The nanobody covers a patch near the N-terminus of its target, a YdhG-like domain-containing protein from Bacillota. This surface combines a lysine-bearing loop, a helical stretch with exposed alanines, a proline and acidic side chains, and a second loop from farther along the chain. All structures and binding outcomes here are computed predictions, with no affinity measurements behind them.

Target sequence: MKEKITYSSIDEYIAACTPEVQDVLQTLRKVIQESAPDAKEKISYQMPTFELHGNLVHFAAFKKHIGFYPAPSGIEAFQEEVKEYHKSKGTLQFPLDKPLPYDLISRIVKYRVASNIEKAEAKSKKKS

Starting nanobody: QVQLVESGGGMVQPGGSLRLSCAASGFTVSDNTMSWVRRAPGKGPEWVSTINGNRDRTSYADSVKGRFTISRDNAKNTLYLQMNSLKPEDTALYYCARIILDDEGIYYEHWGQGTQVTVSS

A model of the two together, with the target as the first chain:
Amino acid sequence: MKEKITYSSIDEYIAACTPEVQDVLQTLRKVIQESAPDAKEKISYQMPTFELHGNLVHFAAFKKHIGFYPAPSGIEAFQEEVKEYHKSKGTLQFPLDKPLPYDLISRIVKYRVASNIEKAEAKSKKKS
Amino acid sequence: QVQLVESGGGMVQPGGSLRLSCAASGFTVSDNTMSWVRRAPGKGPEWVSTINGNRDRTSYADSVKGRFTISRDNAKNTLYLQMNSLKPEDTALYYCARIILDDEGIYYEHWGQGTQVTVSS
Repeated sequence: MKEKITYSSIDEYIAACTPEVQDVLQTLRKVIQESAPDAKEKISYQMPTFELHGNLVHFAAFKKHIGFYPAPSGIEAFQEEVKEYHKSKGTLQFPLDKPLPYDLISRIVKYRVASNIEKAEAKSKKKS
Repeated sequence: QVQLVESGGGMVQPGGSLRLSCAASGFTVSDNTMSWVRRAPGKGPEWVSTINGNRDRTSYADSVKGRFTISRDNAKNTLYLQMNSLKPEDTALYYCARIILDDEGIYYEHWGQGTQVTVSS
């Protein structure tokens, strides 16, 4: 019998993984933290989430891959570079049997940061 | 057949200690990721601690860090939770569980009936 886990933190989520997957997820988490130093961690949709003026990126572990969810705009902006990972709408899949493309991930996260800040500033100007 | 049997619960005063045991059969504890999870009255499951089988990595919820220690005895195929400096907030039904990662995500595969811990003056 399987029962889905309800997580309260990224720490809890990572602790549930095997050591090898934990190492991958902690590296991914650090890359995201460094690319978005003002973002806050949370759990959304039962998966690790970073937020900065709304949801920024999500990620999740699966048996053979890491799912990465940088919103459709994050995928569109990097369309040619993410082509091999783009398996469904809004989702990139990084195989666990290969190194993750951390430089690409960092660039995508930085793009998403700039996009969220720009949207937040545009909303503030319209209200003033 | 996979079984997990929790024991060692009871009533203690604040500041007291208990040691919980989880006897496993049908699989090898040291080959698996194992967790302690608790349910307080009227609340959903709360993660307490995890130990990974192949590297002995341990992790703890912030609420129990420094007070609880997860361990195992491979010869007895048994998981333990040493609970020190117990608080009324630790009152709950405690379970051990085996965790799997599959094509659909991360799940508790099996757990026992639990053991009750009650901390009150």

Numbering is sequential along each chain, with no antibody scheme, and residues belong to the binder unless marked as the target's. Initially, CDR2 lies against target Ala15, Pro19 and Asp23, while CDR3 reaches both loops and target Tyr13 and Ala16. Each candidate is compared with its parent, the best design so far.

The first candidate combines R55A, S59Y and G105K, and predicted affinity decreases. In the parent, Arg55 rests on target Pro19, while Ser59 and Gly105 only graze the surface. The candidate has no reliably modelled binding position, so the effects cannot be separated.

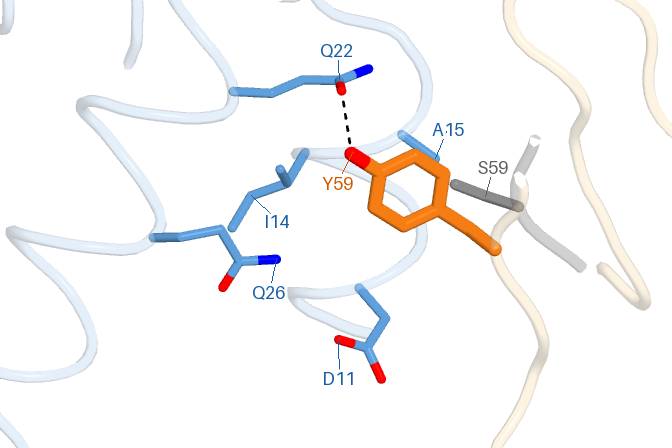
S59Y near target Ala15 and Gln22, with the old side chain gray, the new one orange and target residues blue. Each close-up shows one of several predicted models, with close polar atoms joined by dashes; a bond that most other predictions lack is treated as absent in the text.

With T33S, I100T and Y108F, predicted affinity is essentially unchanged. Positions 33 and 100 make little or no contact. Phe108 keeps the packing against target Ile5 and the backbone hydrogen bond to target Glu3, neither of which needs a hydroxyl. The parent is retained.

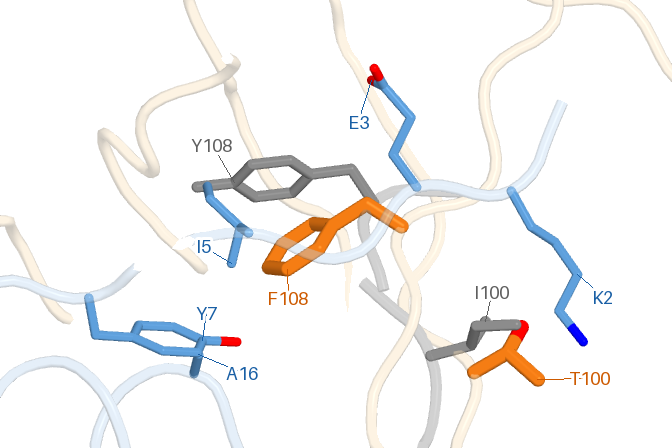
Y108F and I100T with target Glu3, Ile5 and Ala16.

R55V alone is predicted to bind worse and gives no dependable pose. Short, branched valine probably cannot replace the long arginine side chain lying against target Pro19, and it removes a positive charge near acidic residues.

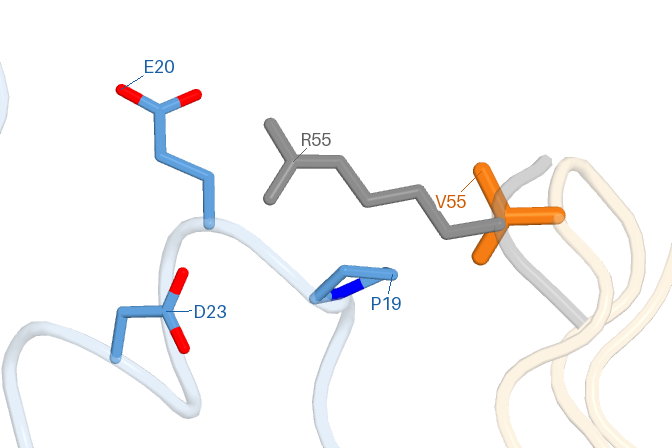
R55V beside target Pro19, Glu20 and Asp23.

D102I lowers predicted affinity, again leaving the pose uncertain. Asp102 forms a salt bridge with target Lys2 and a backbone hydrogen bond with target Lys63. Isoleucine cannot pair with a charge, which may loosen CDR3 in this arrangement.

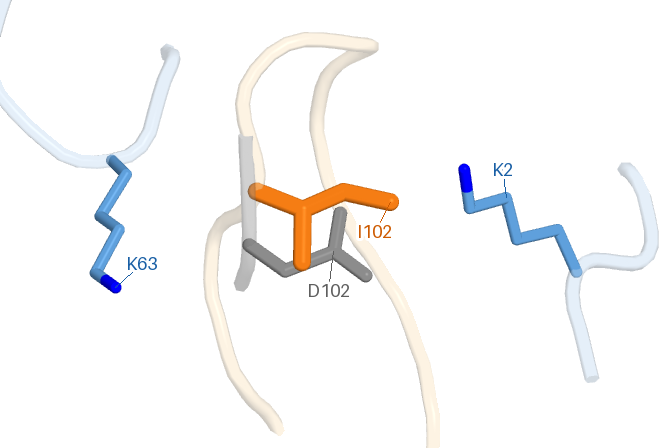
D102I with target Lys2 and Lys63.

The candidate carrying N32H, N52T and I106L is predicted to bind better and becomes the parent. Position 32 stays off the target, and Thr52 preserves contact with target Pro19. Ile106 touches target Tyr13 and Ala16, whereas leucine also reaches target Ile5 and Cys17. A fuller hydrophobic fit is a plausible cause, although I106L is not tested alone.

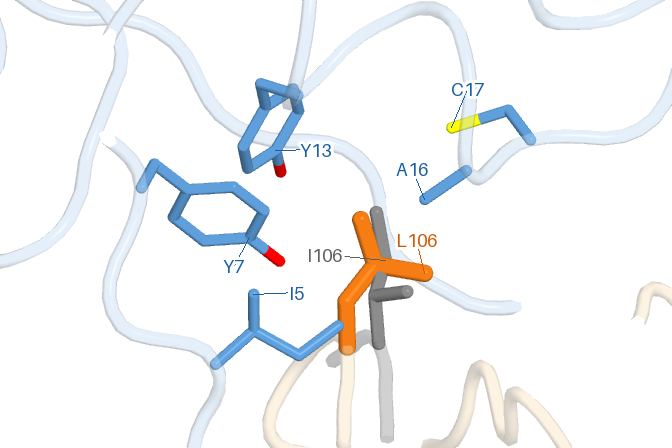
I106L among target Ile5, Tyr13, Ala16 and Cys17.

D103L leaves predicted affinity about the same and is not kept. Both side chains merely brush target Phe62 and Lys63, suggesting a peripheral position. A new salt bridge from Arg55 to target Asp23 brings no evident benefit.

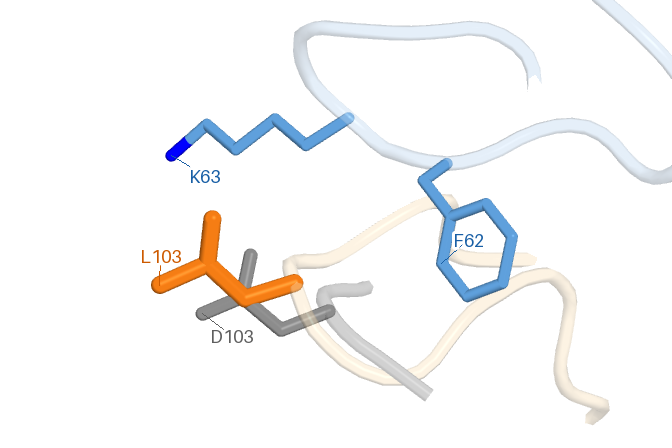
D103L beside target Phe62 and Lys63.

Predicted affinity decreases with R57F. Arg57 lies against target Pro19, hydrogen bonds to target Gln22 and forms a salt bridge with target Asp23. Phenylalanine only leans on the glutamine, so the lost polar interactions are the likely cost.

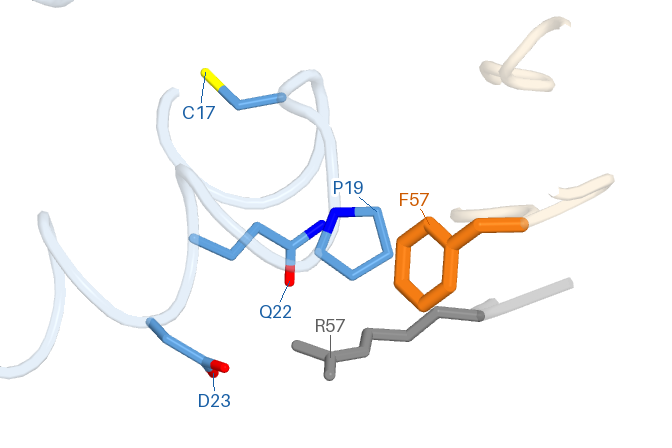
R57F with target Pro19, Gln22 and Asp23.

Together, T33A, R55K and Y107R increase predicted affinity, and all are carried forward. Ala33 settles against target Ala16, and Lys55 pairs with target Glu20. Arg107 gives up tyrosine's packing along target Lys2 to Lys4 and only skims target Tyr7. The binder shifts: Asp102 loses both its interactions, while Val37, Trp47 and Tyr108 gain contacts with target Ile5, Asp11 and Thr6, respectively. The benefit may lie in this overall repositioning.

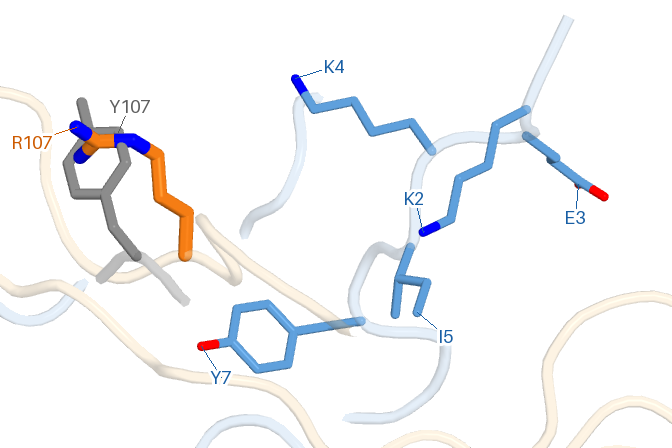
Y107R near target Lys2, Glu3, Lys4 and Tyr7.

The reversion R107Y is predicted to bind worse. Tyrosine regains target Lys2 and Lys4, but framework Trp111 loses those same residues and Tyr108 leaves target Thr6. Arginine is thus favored despite touching less, perhaps because it lets neighboring residues engage.

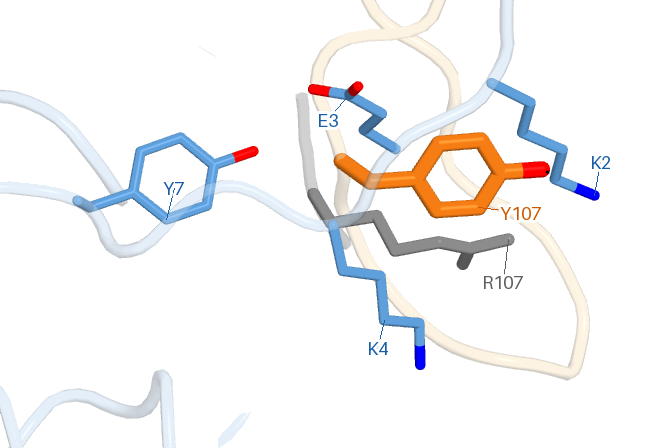
R107Y with target Lys2, Lys4 and Tyr7.

T50Y, T52S and Y108F cause a large decrease in predicted affinity. The pose moves, with bulky Tyr50 meeting target Ala16 and Cys17 instead of Ala15, and Ser52 scarcely reaching target Pro19. In this parent, Tyr108 hydrogen bonds to target Glu12 and lies along target Ile5 to Tyr7. Of these partners, Phe108 keeps only the isoleucine, and it bonds through its backbone to target Glu3. A hydroxyl that seemed dispensable earlier may now matter, though the other mutations could also be responsible.

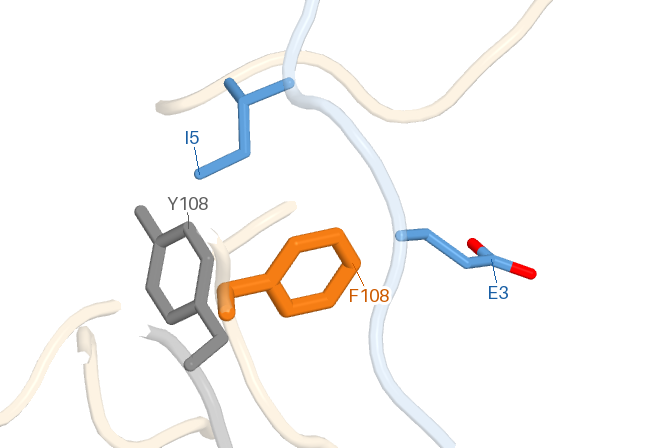
Y108F near target Glu3 and Ile5, with the parent overlaid on the new pose.

N54K increases predicted affinity, giving a new parent. Asn54 grazes target Pro19, lysine makes no consistent contact, and Arg57 loses a hydrogen bond to that proline's backbone. The contacts do not explain the gain.

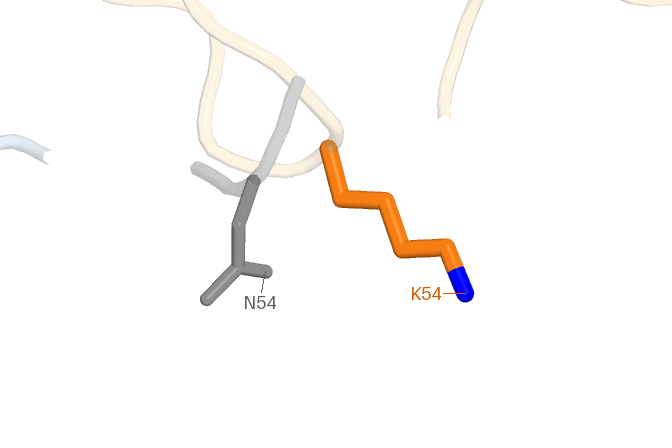
N54K, with no target residue close enough to draw.

A candidate with L106P, R107Y and E109D is predicted to bind much worse. Pro106 retains leucine's partners, positions 106 and 107 gain backbone hydrogen bonds to target Tyr7, and Asp109 hardly engages. Elsewhere, Ala33, Val37 and Arg57 lose interactions with target Ala16, Ile5 and Gln22, respectively, which may outweigh the new bonds.

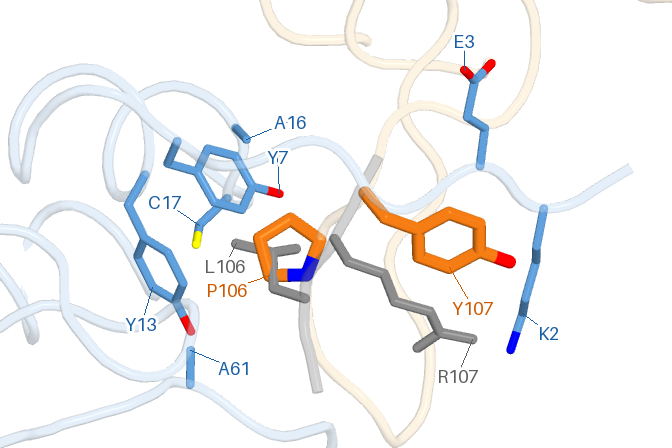
L106P and R107Y with target Lys2, Tyr7, Tyr13 and Ala16.

Predicted affinity falls sharply with T50F, L106D and R107V, and no trustworthy pose emerges. Aspartate would put a charge where leucine meets target Tyr7, Tyr13 and Ala16, and phenylalanine might crowd target Ala15. Neither effect is isolated.

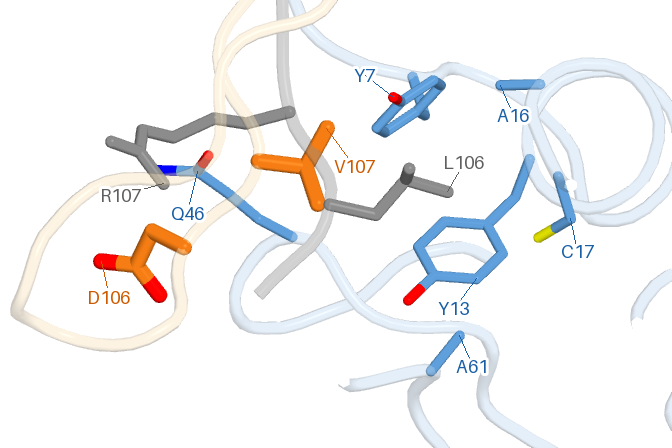
L106D and R107V overlaid on the parent's pose, near target Tyr7, Tyr13 and Ala16.

Combining E104Y, L106P and R107Y greatly decreases predicted affinity. Glu104 only brushes target Phe62, and Tyr104 finds no steady partner. Although Tyr107 meets target Lys4 and Tyr7, Ala33, Val37 and Arg57 suffer the same losses as in the earlier candidate with L106P and R107Y, pointing toward that shared pair.

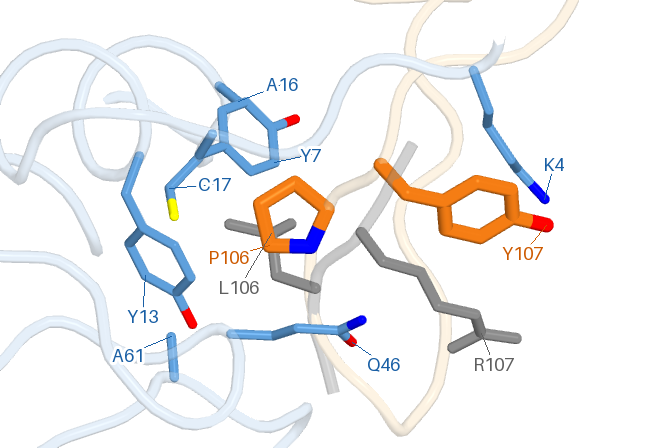
L106P and R107Y beside target Lys4, Tyr7, Tyr13 and Ala16.

R107Y alone, now in the parent containing Lys54, is predicted to bind much worse. Tyrosine rests on target Lys4, and CDR3 recovers contacts with target Ala61 and Lys63, but Tyr95 loses target Ile5 and Tyr108 loses target Thr6. Tyrosine appears to draw the loop back toward its starting arrangement.

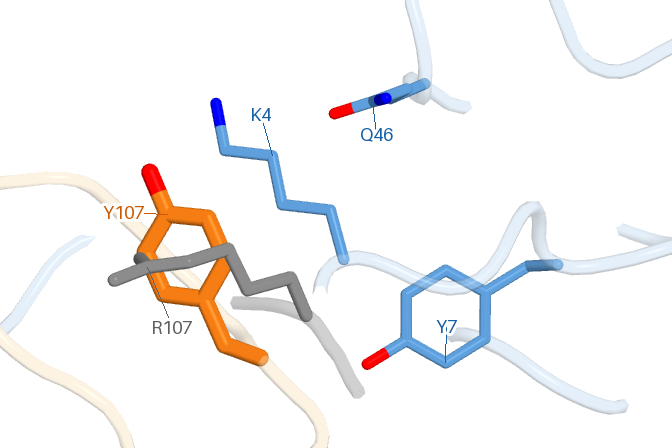
R107Y near target Lys4, Tyr7 and Gln46.

L106P by itself brings a steep decrease in predicted affinity. Proline gains a backbone hydrogen bond to target Tyr7 but keeps leucine's packing only against target Tyr13. Ala33 and Tyr95 also part from target Ala16 and Ile5. The compact, rigid ring probably underfills this hydrophobic patch and constrains the loop.

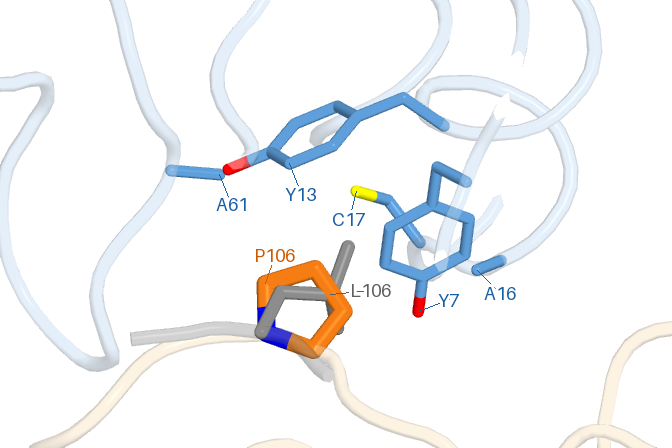
L106P among target Tyr7, Tyr13 and Ala16.

With K55G, L101T and Y108L, the candidate is predicted to bind far worse. The pose shifts, and each shorter residue gives something up: Gly55 loses target Pro19, Thr101 loses target Lys63, and Leu108 loses target Thr6 and Glu12, including the hydrogen bond. Any of these losses could contribute.

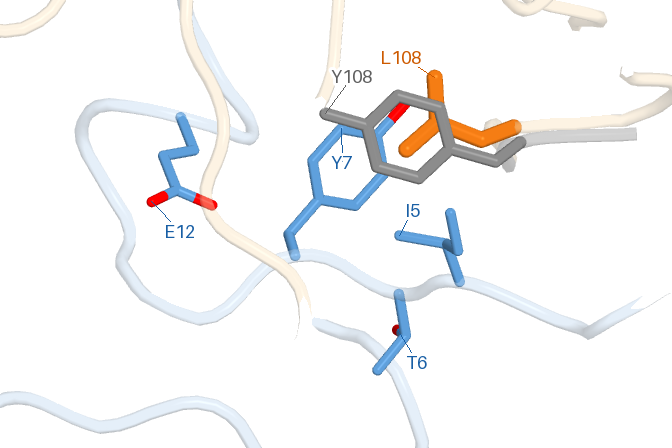
Y108L with target Ile5, Thr6, Tyr7 and Glu12.

The best design overall carries N32H, T33A, N52T, N54K, R55K, I106L and Y107R. It is predicted to bind far better than the starting nanobody, and its interface is modelled with confidence.

Final nanobody: QVQLVESGGGMVQPGGSLRLSCAASGFTVSDHAMSWVRRAPGKGPEWVSTITGKKDRTSYADSVKGRFTISRDNAKNTLYLQMNSLKPEDTALYYCARIILDDEGLRYEHWGQGTQVTVSS

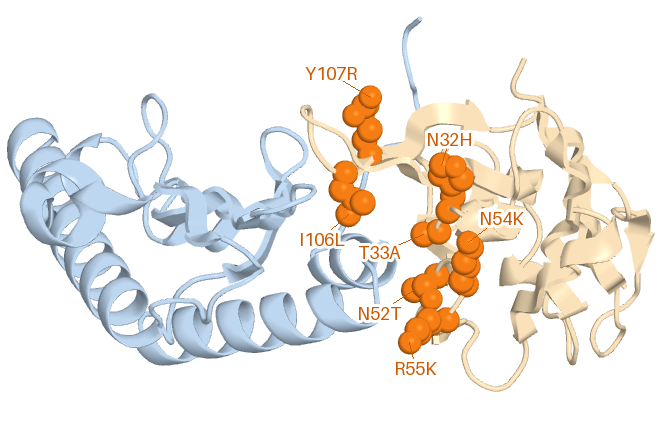
The final complex, with the target pale blue, the binder pale orange and side chains that differ from the start as orange spheres.

The predictions favor a binder with broad hydrophobic coverage and a few well-placed polar groups. Leu106 fits against target Tyr7, Tyr13 and Ala16, while framework Val37, Tyr95 and Trp111 gather around target Ile5. Small side chains at 33, 50 and 52 meet the target's alanines and proline, helped by Trp47 and Ile99, and Leu101 covers target Phe62 and Lys63. Arg57 supplies the polar match to target Gln22 and Asp23, and Tyr108 combines aromatic packing with a hydrogen bond to target Glu12. A long, basic side chain suits position 55. Lys54 and Arg107 are also preferred, despite making little direct contact.

The predictions argue against proline at 106, tyrosine at 107, phenylalanine at 57 and valine at 55. Aromatic bulk at 50, a negative charge at 106 and removal of the hydroxyl at 108 in the final pose are also suspect, although these appear only alongside other mutations. On this surface, a contact gained at one position must be weighed against the packing lost elsewhere.